Engineer: What surface does this nanobody cover? Its target is a radical SAM core domain-containing protein from Euryarchaeota.

Target: MLRSRGNLDALAALLDDLPLRVFAHNVECVPRLDSVVRDPRASFEQSLTVLREARRLRPDIRIKSSIMVGLGETDEEVTQAMRMLREAGVSMITLGQYLQPGDRHLPVDRFPEPAQFQRWDRDAREMGFDAVASGPLVRSSYRAGLLWEESHGGQPVLLGGQA

Starting binder: DVQLVESGGGSVQAGGSLRLSCAASGKTLSILAMGWFRQAPGKEREGVAAGSTYLGTTYYADSVKGRFTVSLDNAENTVYLQMNSLKPEDTALYYCAADTRAGDGGIRVERYNYWGQGTQVTVSS

This is the structural model for those sequences.
Amino acid sequence: MLRSRGNLDALAALLDDLPLRVFAHNVECVPRLDSVVRDPRASFEQSLTVLREARRLRPDIRIKSSIMVGLGETDEEVTQAMRMLREAGVSMITLGQYLQPGDRHLPVDRFPEPAQFQRWDRDAREMGFDAVASGPLVRSSYRAGLLWEESHGGQPVLLGGQA
Amino acid sequence: DVQLVESGGGSVQAGGSLRLSCAASGKTLSILAMGWFRQAPGKEREGVAAGSTYLGTTYYADSVKGRFTVSLDNAENTVYLQMNSLKPEDTALYYCAADTRAGDGGIRVERYNYWGQGTQVTVSS
Repeated sequence: MLRSRGNLDALAALLDDLPLRVFAHNVECVPRLDSVVRDPRASFEQSLTVLREARRLRPDIRIKSSIMVGLGETDEEVTQAMRMLREAGVSMITLGQYLQPGDRHLPVDRFPEPAQFQRWDRDAREMGFDAVASGPLVRSSYRAGLLWEESHGGQPVLLGGQA
Repeated sequence: DVQLVESGGGSVQAGGSLRLSCAASGKTLSILAMGWFRQAPGKEREGVAAGSTYLGTTYYADSVKGRFTVSLDNAENTVYLQMNSLKPEDTALYYCAADTRAGDGGIRVERYNYWGQGTQVTVSS
């Protein structure tokens, strides 16, 4: 995962030097929750800038992002965030359940029903995402970080087996 | 798929204003950009104004900058074109279009894959 989200020079250097097939940069939450969920130096808009620039620099590779749910967002805000990601050039997306890592982290706001995750899956595919994983057991641990799974066989995103 | 229906065309005197609307239906989640295009008699279809649906980027032909404004209402899946200070040379059949593939084509005609039937705008001197 790139830590230099606002540094487009570092992004360009990374993309020039690596035989990447997938670039991943997670937005983590819907835009409204940036100040509550994310590091103060990060934002949804900054992440969109990184994703757009990666698409521009390497139109030959796939772009992936991820959203955690259960942090206080509405169902419609998730749909809107997915559309924003798609417009930025993201073609691979995961949606998973936020689980509180420890006492000092945000409490879980809700546990969306499996049917809602299925609805988000359908919506994402309608928007034109071509690799989608949406479910309560979907883990951010196979986002990113320059992973190869989508480029090695056209496999669907394989998220249910990580628990 | 996507269906687009324009409205708001008509006849006005030079210097007047019109507001066009275009409502999208069907697989509207697939729409990444919407825009307005026009075709005058004997001319090729040309881009007028367009916008990305959620990111808010807008594009304008040089001939309409400062006079026309494109806006999108994502809740209603509707794009508008506010046309002010109309000139006789703005007379054309105006089409609404949508891009469901990449959404980054600005006002380039070839980037749009769904089209409305058009609404006539006539500006008399």

Analyst: A helical, largely charged patch. Numbering each chain sequentially, binder CDR2 residues T53, Y54 and L55 hydrogen-bond through their backbones to target E87, while CDR1 lies against target R83 and E126. All structures and binding outcomes here are computed predictions, not measurements.

Engineer: Are L32F and L55I together likely to make the binder stickier?

Analyst: Yes, it is predicted to be stickier, and becomes the current lead. In CDR1, F32 still rests against target R86 and E87. In CDR2, I55 keeps target M84 and E87 and adds L48, R52 and A88. The pose shifts, trading some CDR1 contacts for CDR2 hydrogen bonds. Fuller packing may help, but neither substitution earns separate credit.

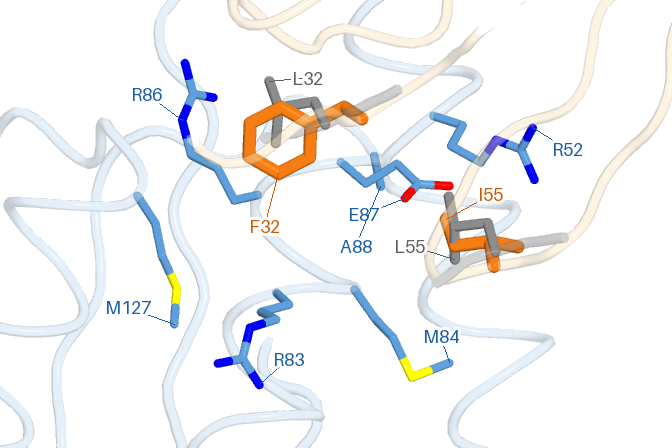
L32F and L55I near target R52, M84, R86 and E87, with old side chains gray, new ones orange and target residues blue. Each close-up shows one of several predicted models, with close polar atoms joined by dashes; only those that persist from model to model count as bonds in the text.

Engineer: Suppose Y54E is introduced. What happens to binding?

Analyst: It is predicted to weaken sharply. In CDR2, Y54 lies against target R83, M84 and E87; with glutamate, no reliable pose emerges. Losing the ring and placing negative charge beside target E87 are plausible causes.

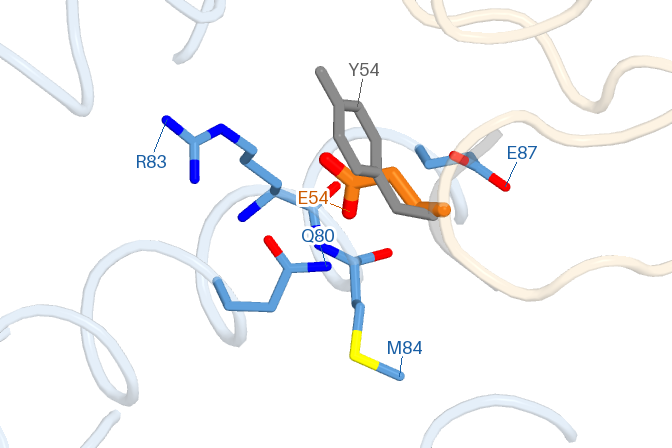
Y54E overlaid on the earlier pose, beside target R83, M84 and E87.

Engineer: Is S52T favourable or unfavourable?

Analyst: Favourable, as modelled, so it joins the current lead. Both side chains at this CDR2 position touch and hydrogen-bond to target E87, so the contacts don't explain the gain. Threonine's extra methyl may steady the hydroxyl.

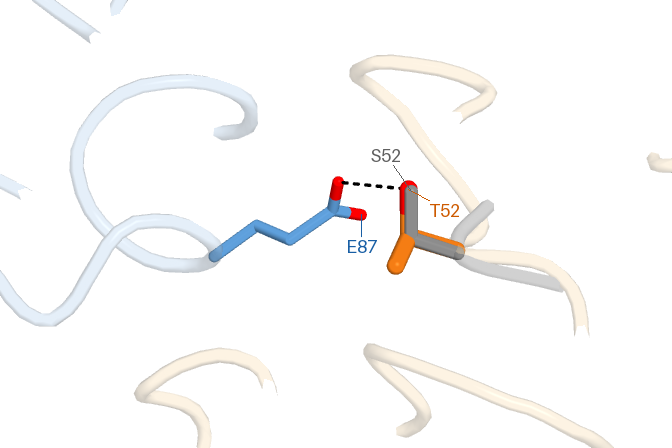
S52T beside target E87.

Engineer: Should I expect S30T to boost binding?

Analyst: No, expect a decline. In CDR1, S30 has no lasting contact, and T30 only grazes target E126. In CDR3, A102 gains a backbone hydrogen bond to target R55, but A102 and G103 lose their hold on target E87, possibly a poor trade.

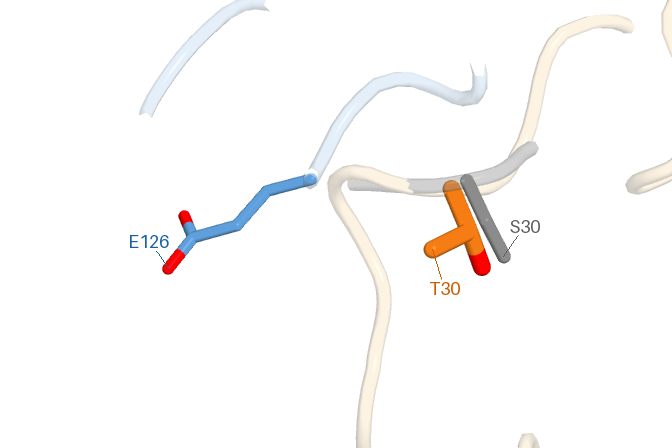
S30T beside target E126.

Engineer: Would Y54M with T57I make it stickier?

Analyst: No, less sticky by prediction. Binder M54 keeps its backbone bond to target E87 but packs against Q80 instead of E87. Also in CDR2, I57 lacks the hydroxyl that threonine offers target R52, and that hydrogen bond disappears. Either loss could matter, despite added CDR1 contacts.

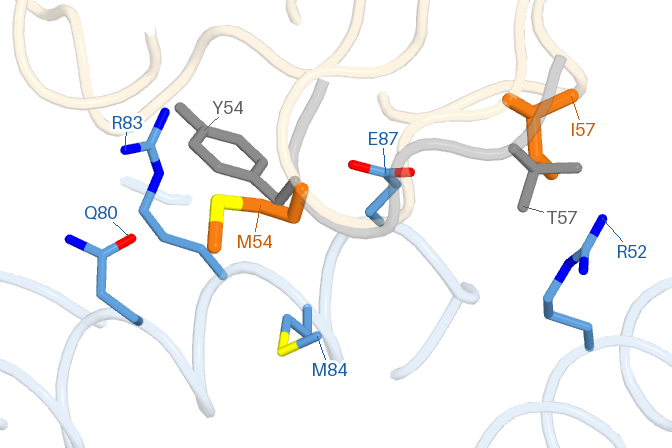
Y54M and T57I with target R52, Q80, R83, M84 and E87.

Engineer: What happens if Y54F and G56A go in?

Analyst: Predicted binding falls steeply, with no dependable placement. Binder position 54 loses its hydroxyl, while G56, which skims target E87, gains a methyl. CDR2 may need glycine's backbone freedom, but this step cannot separate the two.

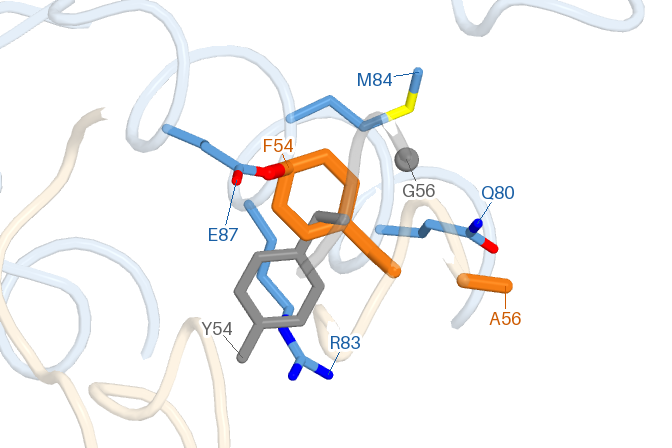
Y54F and G56A near target R83, M84 and E87.

Engineer: How would you judge Y54F with A102S?

Analyst: Unfavourable, in the prediction. Binder F54 retains tyrosine's contacts, whereas the more polar S102 loosens alanine's packing against target R86 and E87. Target R55 gains a salt bridge with binder D104, but also a like-charged neighbour in binder R111. The contacts cast suspicion on A102S without isolating it.

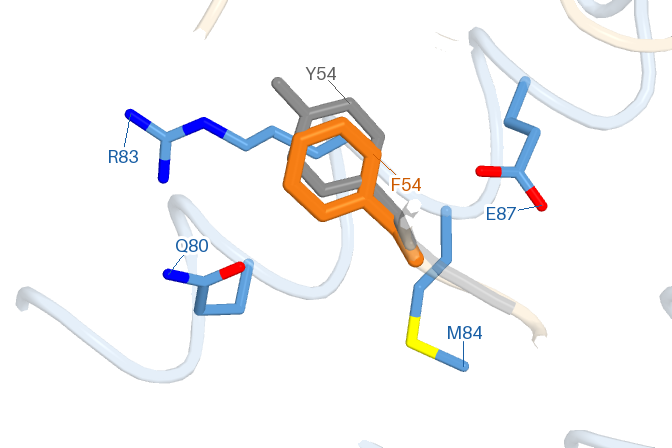
Y54F near target Q80, R83, M84 and E87.

Engineer: Can I expect a boost from Y54Q and I55N?

Analyst: No, expect a large decline, with no credible pose. Binder Y54 and I55 together cover target L48, R83, M84, E87 and A88. Polar amides probably make poor replacements for that ring and hydrocarbon surface.

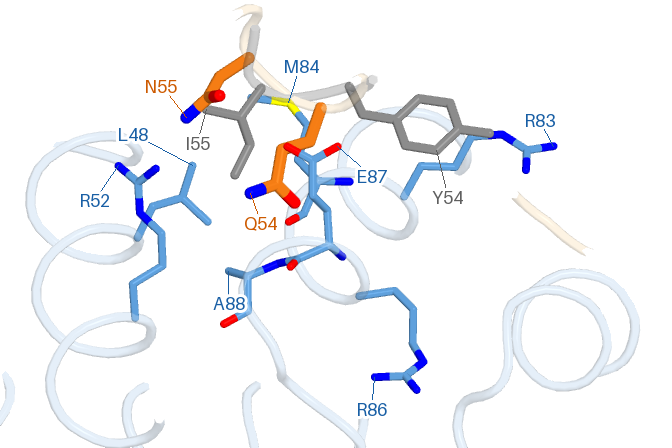
Y54Q and I55N overlaid on the earlier pose, near target L48, M84, E87 and A88.

Engineer: Are T52L and I55Y likely to tighten binding?

Analyst: No, it is predicted to be far weaker, and the placement becomes uncertain. Leucine cannot reproduce binder T52's side-chain hydrogen bond to target E87, and tyrosine may be too bulky where I55 meets target L48, M84 and A88.

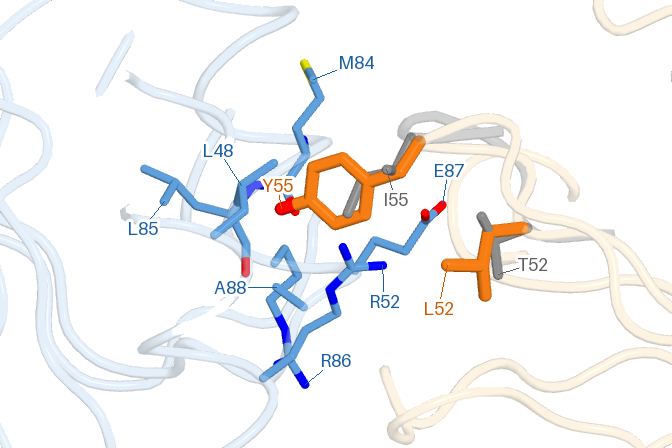
T52L and I55Y overlaid on the earlier pose, near target L48, M84, E87 and A88.

Engineer: Suppose the step is D104S alone. What follows?

Analyst: Much weaker predicted binding, without a trustworthy pose. In CDR3, D104 forms a salt bridge with target R52. Serine removes the charge, suggesting that this pairing is an important anchor.

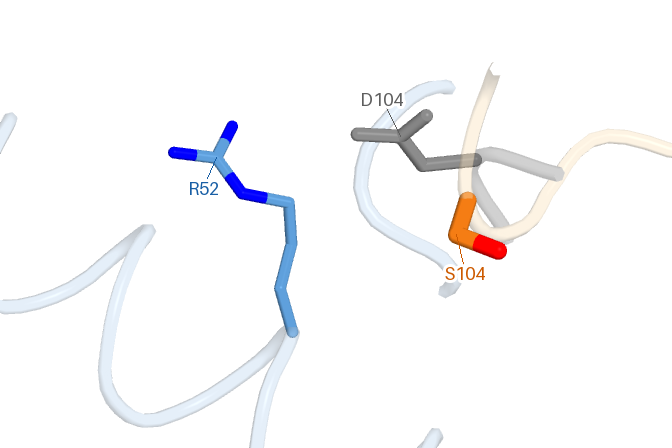
D104S beside target R52.

Engineer: Is F32W with T57D favourable or unfavourable?

Analyst: Strongly unfavourable as computed, with no clear bound arrangement. Tryptophan may crowd binder F32's place against target R86 and E87. Aspartate could attract target R52, yet may not match binder T57's hydrogen-bond geometry. The blame cannot be divided.

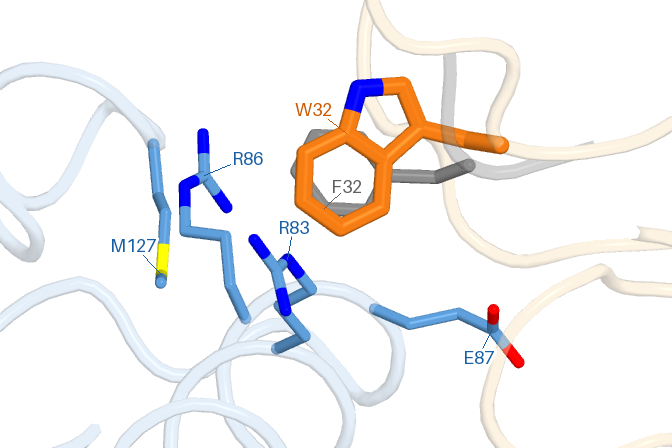
F32W near target R83, R86, E87 and M127.

Engineer: Should L29M boost binding?

Analyst: No, expect a decline. In CDR1, M29 packs against target R83, which leucine only brushes, but binder G103 loses its backbone hydrogen bond with target E87. The local gain may come at another loop's expense.

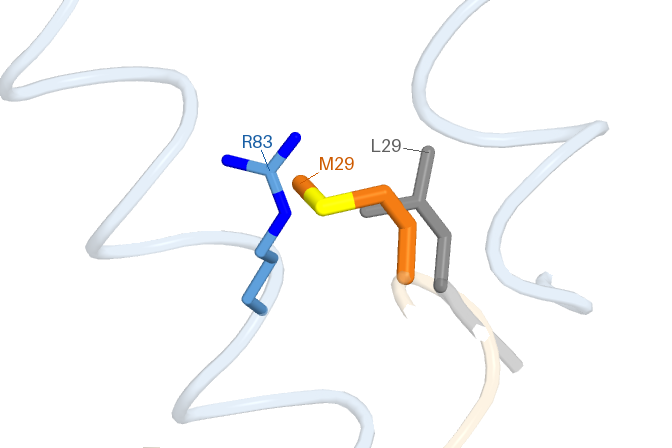
L29M beside target R83.

Engineer: Is S30T with G103E likely to be stickier?

Analyst: Yes, by prediction, and both enter the current lead. Binder T30 grazes target E126, while E103 exchanges glycine's backbone bond with target E87 for a glancing contact with R55. Binder F32 reaches target M127, and A102's backbone bonds to target R55. Since S30T alone fares worse, G103E appears to help, at least alongside it, though its faint contact hardly explains why.

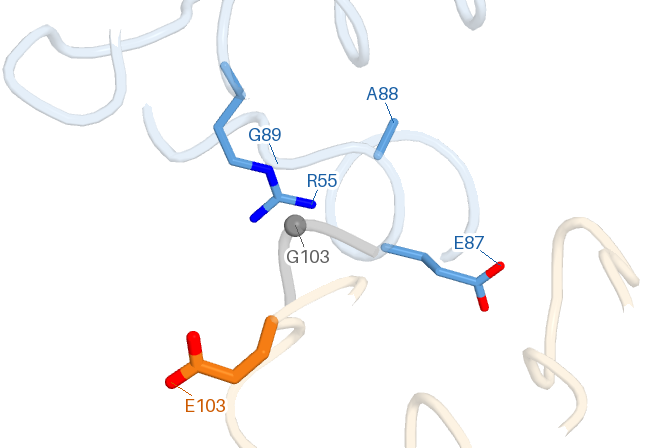
G103E near target R55, E87 and A88.

Engineer: What would T53V and I55F do to binding?

Analyst: Weaken it greatly, the prediction says, leaving no convincing pose. Binder T53 bonds to target E87 through its backbone, which valine could in principle preserve. Phenylalanine may overfill I55's site among target L48, R52, M84 and A88, but either substitution could be responsible.

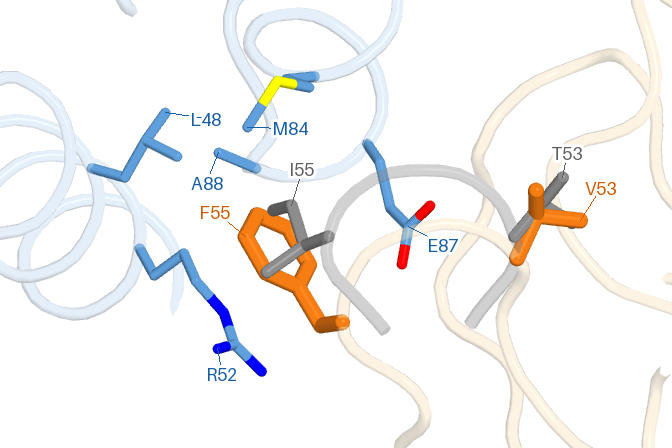
T53V and I55F near target L48, R52, M84, E87 and A88.

Engineer: What is the verdict on L29I with E103Q?

Analyst: Favourable in the model, so both carry forward. Binder I29 gives up leucine's packing and backbone bond to target R83, while Q103 brushes target R55 just as glutamate does. The contacts leave the gain unexplained, but negative charge at binder position 103 seems unnecessary.

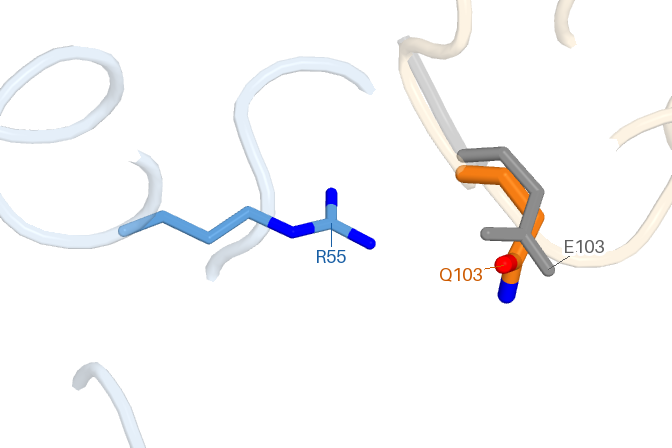
E103Q beside target R55.

Engineer: Should I expect a boost from Y54F and Q103E?

Analyst: No, expect about the same binding, so the current lead stays. Binder F54 keeps target R83, M84 and E87, and position 103 remains at the fringe of target R55. Unless the effects cancel, tyrosine's hydroxyl is dispensable, which points toward G56A and A102S in the earlier Y54F pairs.

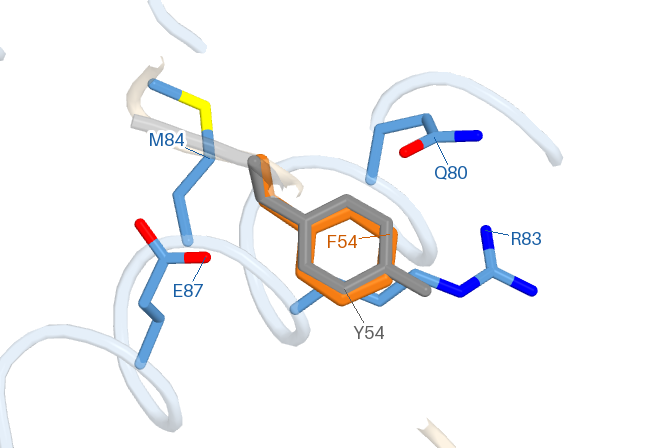
Y54F beside target Q80, R83, M84 and E87.

Engineer: Are G56W and Y59F likely to make it stickier?

Analyst: No, it is predicted to be far less sticky, with no settled pose. Tryptophan adds great bulk where binder G56 skims target E87, and F59 removes a CDR2 hydroxyl that bonds to target R52. Either could be costly.

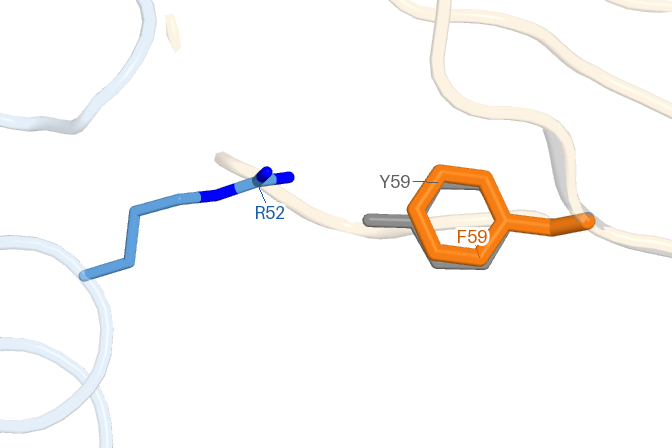
Y59F overlaid on the earlier pose, beside target R52.

Engineer: Which design comes out best overall?

Analyst: The one carrying L29I, S30T, L32F, S52T, L55I and G103Q, predicted to bind far better than the start, with a confidently modelled interface.

Final binder: DVQLVESGGGSVQAGGSLRLSCAASGKTITIFAMGWFRQAPGKEREGVAAGTTYIGTTYYADSVKGRFTVSLDNAENTVYLQMNSLKPEDTALYYCAADTRAQDGGIRVERYNYWGQGTQVTVSS

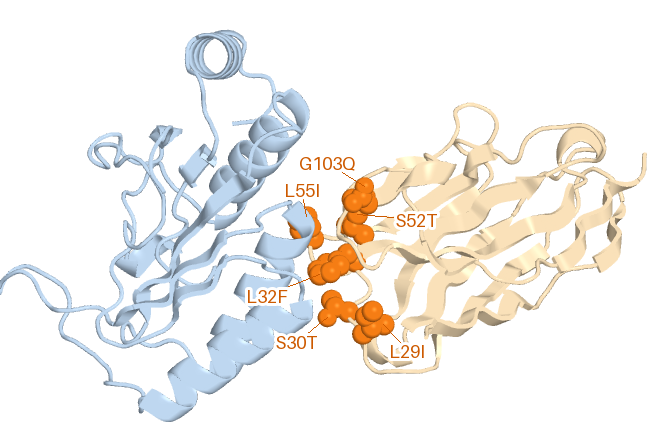
The final complex, with the target pale blue, the binder pale orange and side chains that differ from the start as orange spheres.

Engineer: So what does this target want from a binder?

Analyst: The predictions favour a CDR2 gathered around target E87, with threonine at binder position 52 and backbone hydrogen bonds from 53 through 55. They favour an aromatic ring at 54 against target R83 and M84, and isoleucine at 55 against target L48, M84 and A88. Target R52 takes hydrogen bonds from binder T57 and Y59, and a salt bridge from D104. Binder F32 and the small A102 supply packing on target R86.

The clearest things to avoid are glutamate at binder position 54 and losing the acid at 104. Paired substitutions also warn, less certainly, against aromatic or polar side chains at 55, replacing G56, and removing the hydroxyls at 52, 57 and 59. Extra contact at binder position 29 does not by itself improve predicted binding.